Substitutions in a minibinder against a phage replisome organizer domain

The target was a phage replisome organizer N-terminal domain-containing protein from Erysipelotrichales. Its site comprised strand residues and an adjoining helical surface, mixing aromatic, aliphatic and charged side chains.

Target sequence: MAETKRYYWIKLKEDFFQDDAISWIEEQKDGKECCLFYLKLCLKSLRNQGVLVRYIGDSLIPYDEKKLAEITSTRLHIVKKSIKLLSEAGLITVMDTREIQIKEFKNLVDRKLLLKR

Starting 82-residue binder: SYIYILVVELDEDDEEDEEEKEEDLIALAEERGAVPIPKDIKRKLLEYVDLLLGGDPEVEVHGPFILVKNKNALIFVMFADD

Structure prediction before any mutation:
Amino acid sequence: MAETKRYYWIKLKEDFFQDDAISWIEEQKDGKECCLFYLKLCLKSLRNQGVLVRYIGDSLIPYDEKKLAEITSTRLHIVKKSIKLLSEAGLITVMDTREIQIKEFKNLVDRKLLLKR
Amino acid sequence: SYIYILVVELDEDDEEDEEEKEEDLIALAEERGAVPIPKDIKRKLLEYVDLLLGGDPEVEVHGPFILVKNKNALIFVMFADD
Repeated sequence: MAETKRYYWIKLKEDFFQDDAISWIEEQKDGKECCLFYLKLCLKSLRNQGVLVRYIGDSLIPYDEKKLAEITSTRLHIVKKSIKLLSEAGLITVMDTREIQIKEFKNLVDRKLLLKR
Repeated sequence: SYIYILVVELDEDDEEDEEEKEEDLIALAEERGAVPIPKDIKRKLLEYVDLLLGGDPEVEVHGPFILVKNKNALIFVMFADD
């Protein structure tokens, strides 16, 4: 029986670190930690089409800030600061449902199918 | 060209699983035509890797790839055209 593997990638333009929004974030106090958190959010969102939610029973529930800190191994203070900065920079949206959505997620995902022999 | 980042979770009790996944990722990068990461991008990425683990991660640079290993995950970075 052939085994099919799917690997999901985030892809960043080669000038990602020169982008005005990213550069602005990096200039802030603890800015690299905030940018790293953004990359971790992008990776964690791959399972749910760019939305930071988890299953609890039969429901999809948004990750709160404490849970985000836990799953990204990021200090809570940095999580709170990052959400503010990333939203101001237009890289995420905090929805009315409190869900965090990665802006332009479709441009950040790539899927490669690799068949194992 | 793009910077591709992947995180693959590992079964910490199965070294064969790690080797298989590493081989899959290298093969995938070769299939995608990965090229050497430009020096300035590589330097920046390594700064973030250092920040990620707060010191002394197991980091391997394999020509066109960056591979970061810990007990629970492989982080794989490559540079390639779309």

All structures and binding changes were computed, and none was measured in the laboratory. Each variant was made from, and compared with, the best design so far, termed the template. Substituted positions belong to the binder.

1. Changing tyrosine 48 to isoleucine and phenylalanine 79 to asparagine gave a complex predicted to be far less tight. In helix 2, Tyr48 had touched target Phe17, Lys32, Cys35 and Leu36 and hydrogen-bonded to Glu26; the shorter isoleucine reached only Leu36 and Leu39. Asn79, in strand 4, merely grazed target Glu14. Either loss could have contributed.

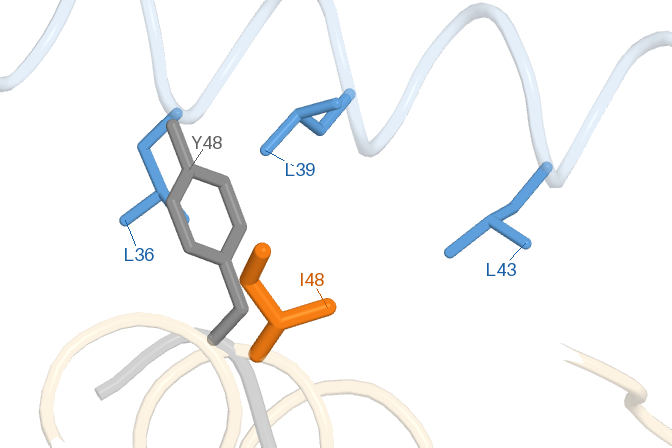
Tyrosine 48 to isoleucine near target Leu36, Leu39 and Leu43, with the old binder overlaid on the new pose (old side chain gray, new orange, target blue). Each close-up shows one of several predicted models, with close polar atoms joined by dashes; the description keeps to bonds found in a majority of the models.

2. For aspartate 24 to glutamine with leucine 28 to aspartate, the computed verdict was a roughly equivalent binder. Helix 1 lost its salt bridge to target Lys5 and contacts with Tyr7, Trp9, Lys112 and Leu114. Gln24 instead met target Leu115 and Asp28 paired with Arg111, perhaps compensating.

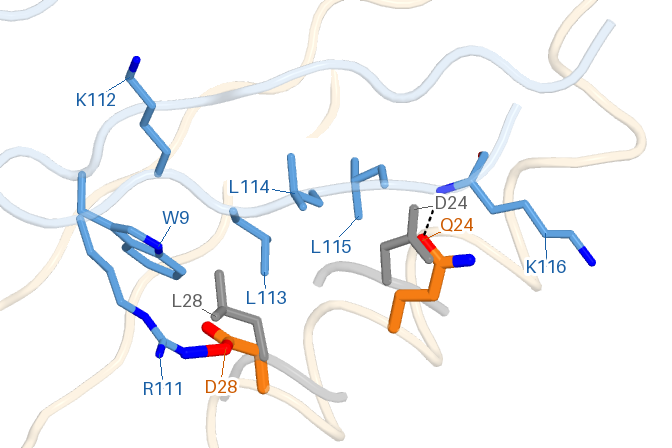
Aspartate 24 to glutamine and leucine 28 to aspartate, with target Trp9 and Arg111 through Lys116.

3. The lysine 21 to arginine, arginine 32 to lysine variant was predicted to bind much like the template. Both helix 1 positions stayed positive, and residue 21 still only brushed target Tyr7. Residue 32 traded a salt bridge with target Asp110 for contact with Leu113, suggesting that this bridge was replaceable.

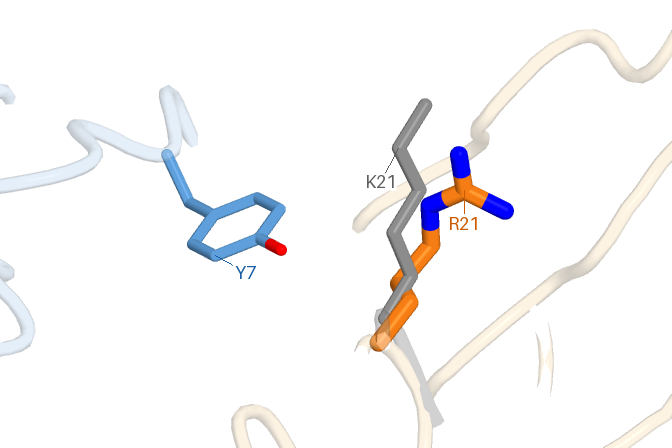
Lysine 21 to arginine beside target Tyr7.

4. Glutamate 20 to threonine with leucine 45 to aspartate made predicted binding far weaker. Thr20, in helix 1, lost the salt bridge to target Lys116. In helix 2, Asp45 hydrogen-bonded to target Gln18 but abandoned Phe17, whose nonpolar ring probably suited leucine better than a carboxylate.

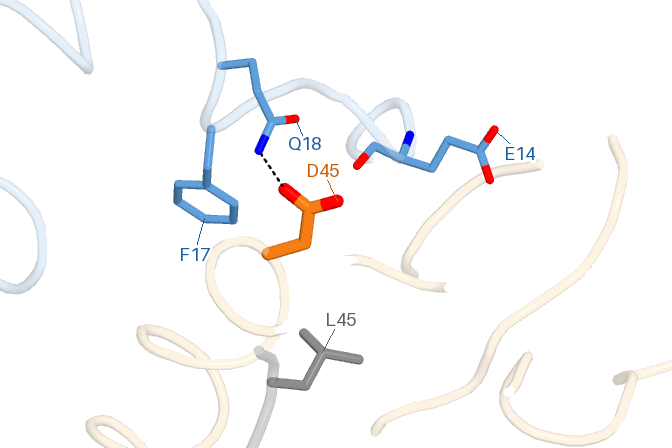
Leucine 45 to aspartate near target Glu14, Phe17 and Gln18, with the old binder overlaid on the new pose.

5. With valine 7 changed to glutamate and leucine 28 to isoleucine, the modelled binder engaged the target more readily. In strand 1, Glu7 kept the contact with target Leu43 and added a salt bridge to target Lys44. Ile28 retained target Trp9 and Lys112 while adding Tyr7 and Leu114. Either could explain the gain, and this variant became the template.

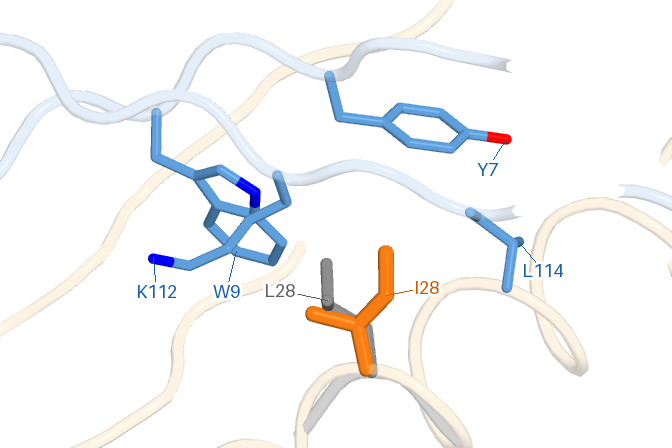
Leucine 28 to isoleucine among target Tyr7, Trp9, Lys112 and Leu114.

6. Tyrosine 4 to valine with phenylalanine 79 to tryptophan yielded a less tight predicted complex. In strand 1, Tyr4 had spanned target Trp9, Lys11 and Asp110, whereas valine reached only Trp9. Trp79 still touched target Glu14, making the lost tyrosine ring the likelier cause.

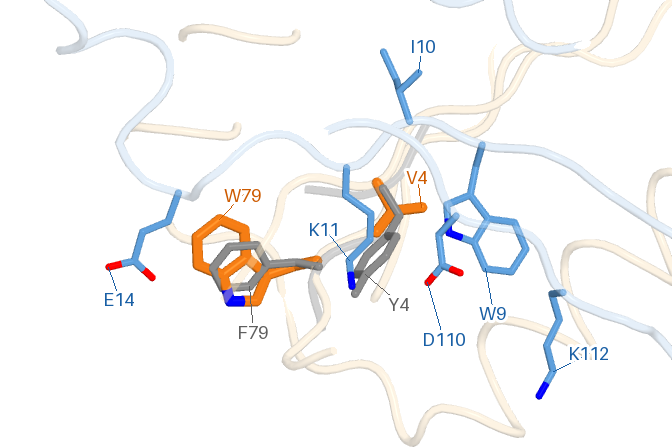
Tyrosine 4 to valine and phenylalanine 79 to tryptophan, with target Trp9, Lys11, Glu14 and Asp110.

7. Serine 1 to glycine with isoleucine 75 to alanine was computed to be about neutral. The terminal residue hydrogen-bonded to target Glu14 through its backbone, which glycine could also do. Ile75, in strand 4, had only skimmed target Leu43, so alanine gave up little.

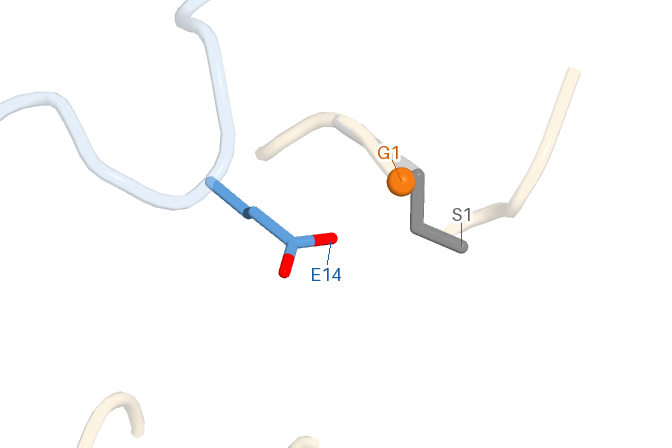
Serine 1 to glycine beside target Glu14.

8. According to the prediction, the leucine 6 to serine, leucine 53 to valine variant bound about as well as the template. In strand 1, Ser6 lost target Tyr7, kept Trp9 and hydrogen-bonded to the Tyr8 backbone, plausibly an even exchange. Loop residue 53 made no lasting target contact in either form.

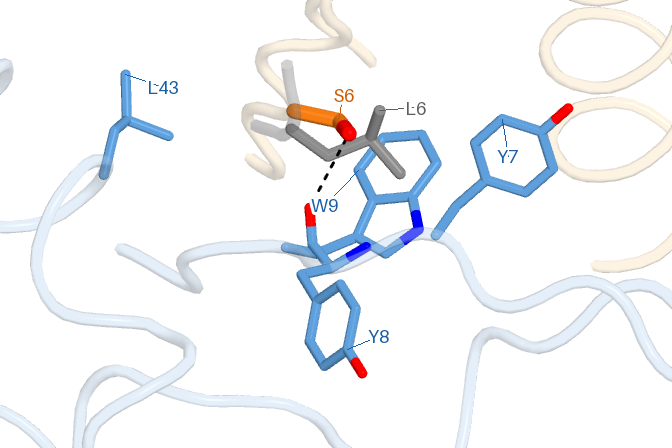
Leucine 6 to serine with target Tyr7, Tyr8, Trp9 and Leu43.

9. Glutamate 7 to glycine with aspartate 82 to proline weakened predicted binding. Gly7 lost the salt bridge to target Lys44 and most contact with Leu43, while the terminal Pro82 lost the bridge to target Lys11. Removing acidic partners from these lysines probably mattered, although their shares were unresolved.

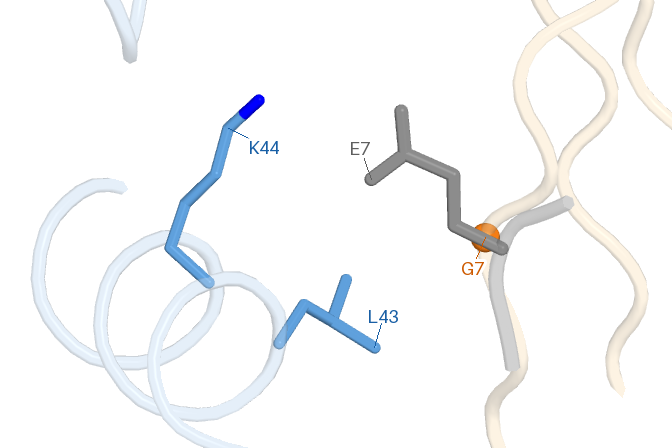
Glutamate 7 to glycine near target Leu43 and Lys44.

10. The isoleucine 3 to tryptophan, isoleucine 75 to serine variant was expected to bind much less readily. In strand 1, Trp3 preserved backbone pairing with target Leu12 and added interactions with Leu12 and Glu14, while binder Ile41 lost Glu14. Ser75 made no stable target contact. The contacts did not explain so large a decline; disturbed packing within the binder was one possibility.

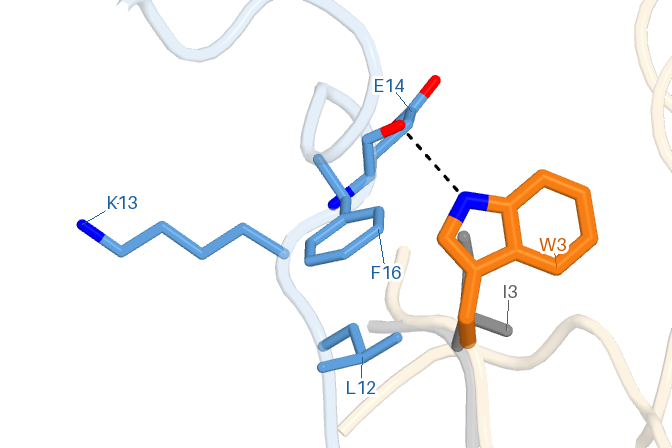
Isoleucine 3 to tryptophan with target Leu12, Lys13, Glu14 and Phe16.

11. Isoleucine 5 to valine with leucine 25 to tyrosine gave a looser predicted complex. Val5 maintained strand pairing with target Ile10 and contact with Leu43. In helix 1, Tyr25 lost leucine's contacts with target Tyr7 and Trp9, suggesting that the larger ring fitted this aromatic patch poorly.

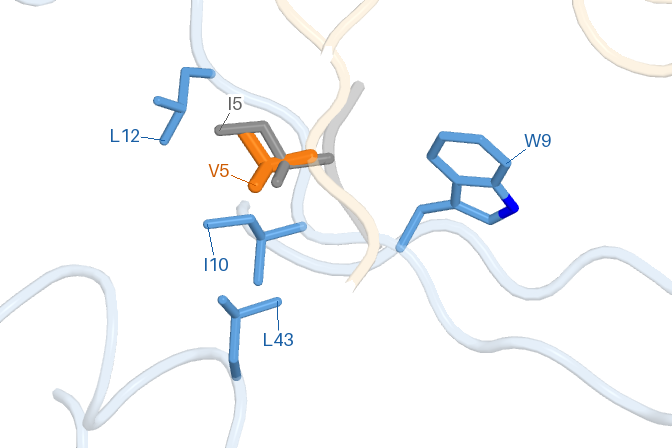
Isoleucine 5 to valine with target Trp9, Ile10, Leu12 and Leu43.

12. For tyrosine 4 to serine with tyrosine 48 to histidine, the computed verdict was a severely impaired binder. Ser4 retained only target Trp9. His48 retained only target Lys32, losing the nonpolar helical surface and the Glu26 hydrogen bond. Together with variants 1 and 6, this suggested that both positions benefited from tyrosine's reach.

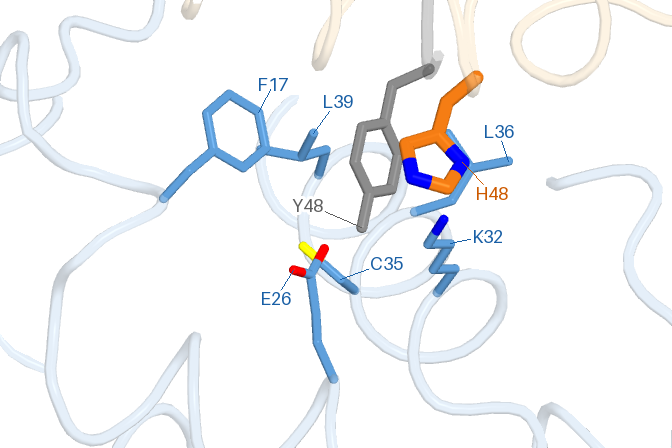
Tyrosine 48 to histidine with target Phe17, Glu26, Lys32, Cys35, Leu36 and Leu39.

13. The leucine 6 to serine, alanine 27 to glutamate variant was predicted to bind better and became the template. Ser6 again exchanged target Tyr7 for a hydrogen bond to the Tyr8 backbone. Residue 27, in helix 1, had no persistent target contact before or after. Because Ser6 had brought no gain in variant 8, the contacts left the improvement unexplained; Glu27 may have acted through longer-range attraction to nearby target lysines.

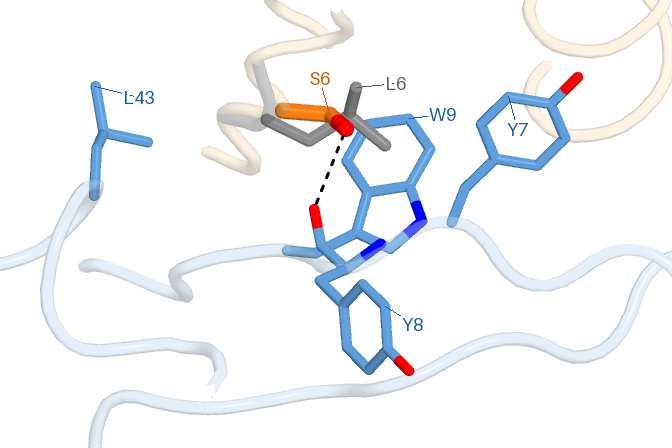
Leucine 6 to serine beside target Tyr7, Tyr8, Trp9 and Leu43.

14. Tyrosine 2 to arginine with glutamate 7 to phenylalanine sharply weakened predicted binding. In strand 1, Arg2 still lay along target Lys11, Leu12 and Lys13, but brought a positive charge close to Lys11. Phe7 touched target Leu43 and Lys44 without a salt bridge. Both changes probably worsened the charge match with this lysine-rich surface.

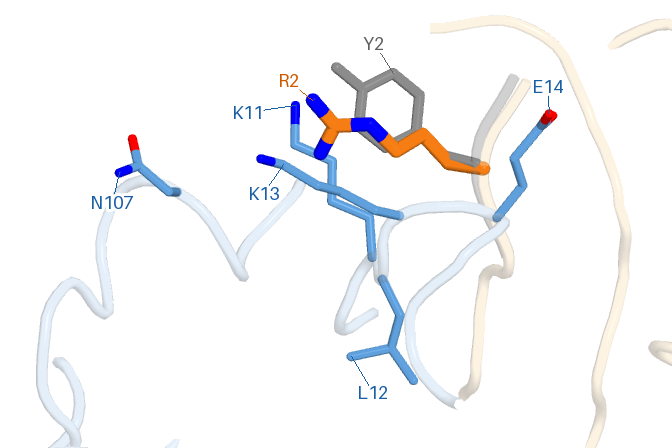
Tyrosine 2 to arginine with target Lys11, Leu12, Lys13, Glu14 and Asn107.

15. With serine 6 changed to glycine and methionine 78 to isoleucine, the modelled binder engaged the target less readily. Gly6 lost the hydrogen bond to target Tyr8 and only grazed Trp9, and its flexibility may have loosened the strand. Ile78, in strand 4, rested against target Trp9 as methionine had.

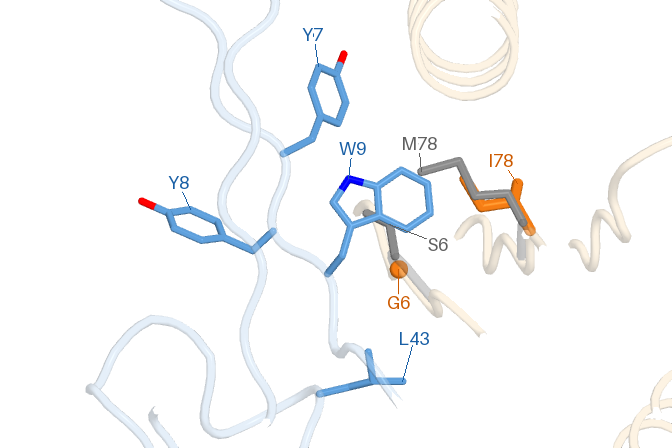
Serine 6 to glycine and methionine 78 to isoleucine, with target Tyr7, Tyr8, Trp9 and Leu43.

16. Serine 1 to glycine with methionine 78 to isoleucine gave a complex predicted to be about as tight as the template's. Gly1 preserved the backbone hydrogen bonds to target Glu14, and Ile78 the contact with Trp9. This tolerance of Ile78 implicated Gly6 in the preceding decline.

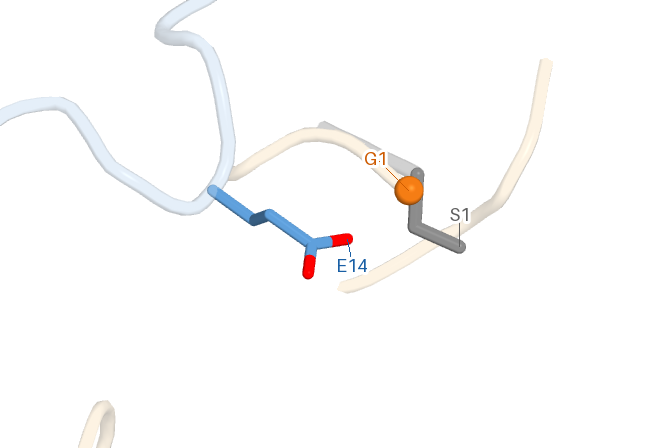
Serine 1 to glycine next to target Glu14.

Variant 13 was best overall, carrying Ser6, Glu7, Glu27 and Ile28. Its interface was modelled with confidence, and it was predicted to bind far better than the starting design.

Final sequence: SYIYISEVELDEDDEEDEEEKEEDLIEIAEERGAVPIPKDIKRKLLEYVDLLLGGDPEVEVHGPFILVKNKNALIFVMFADD

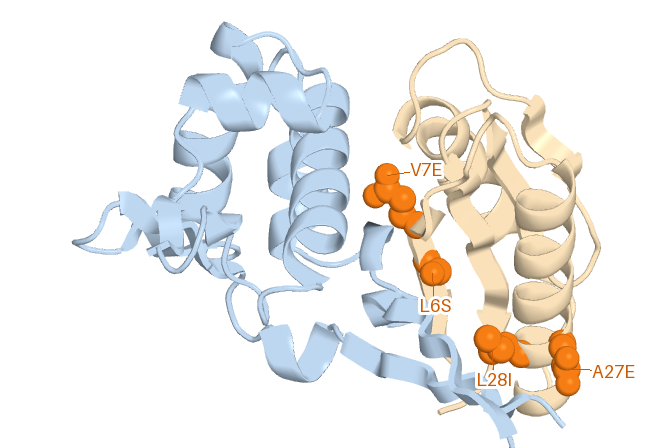
The final complex, with the target pale blue, the binder pale orange and side chains differing from the start as orange spheres.

Although substitutions were tested only in pairs, the predictions favored a binder strand paired with target Ile10 and Leu12 through the backbones of Ile5 and Ile3. Along that strand they favored tyrosines at 2 and 4, serine or leucine at 6, and glutamate at 7 facing target Lys44. On the helices, they favored binder Leu25 and Ile28 against target Tyr7 and Trp9, Leu45 against target Phe17, and Tyr48 bridging the nonpolar helical surface and target Glu26. Acidic binder residues at 20 and 82 appeared to suit the target's lysines, and Glu27 accompanied a gain without direct contact. Binder positions 1, 21, 24, 32, 53 and 78 tolerated the replacements tried.

The predictions disfavored variants with smaller residues at binder positions 4 or 48, glycine at 6 or 7, bulky rings at 3, 7 or 25, aspartate beside target Phe17, or positive charge beside target Lys11.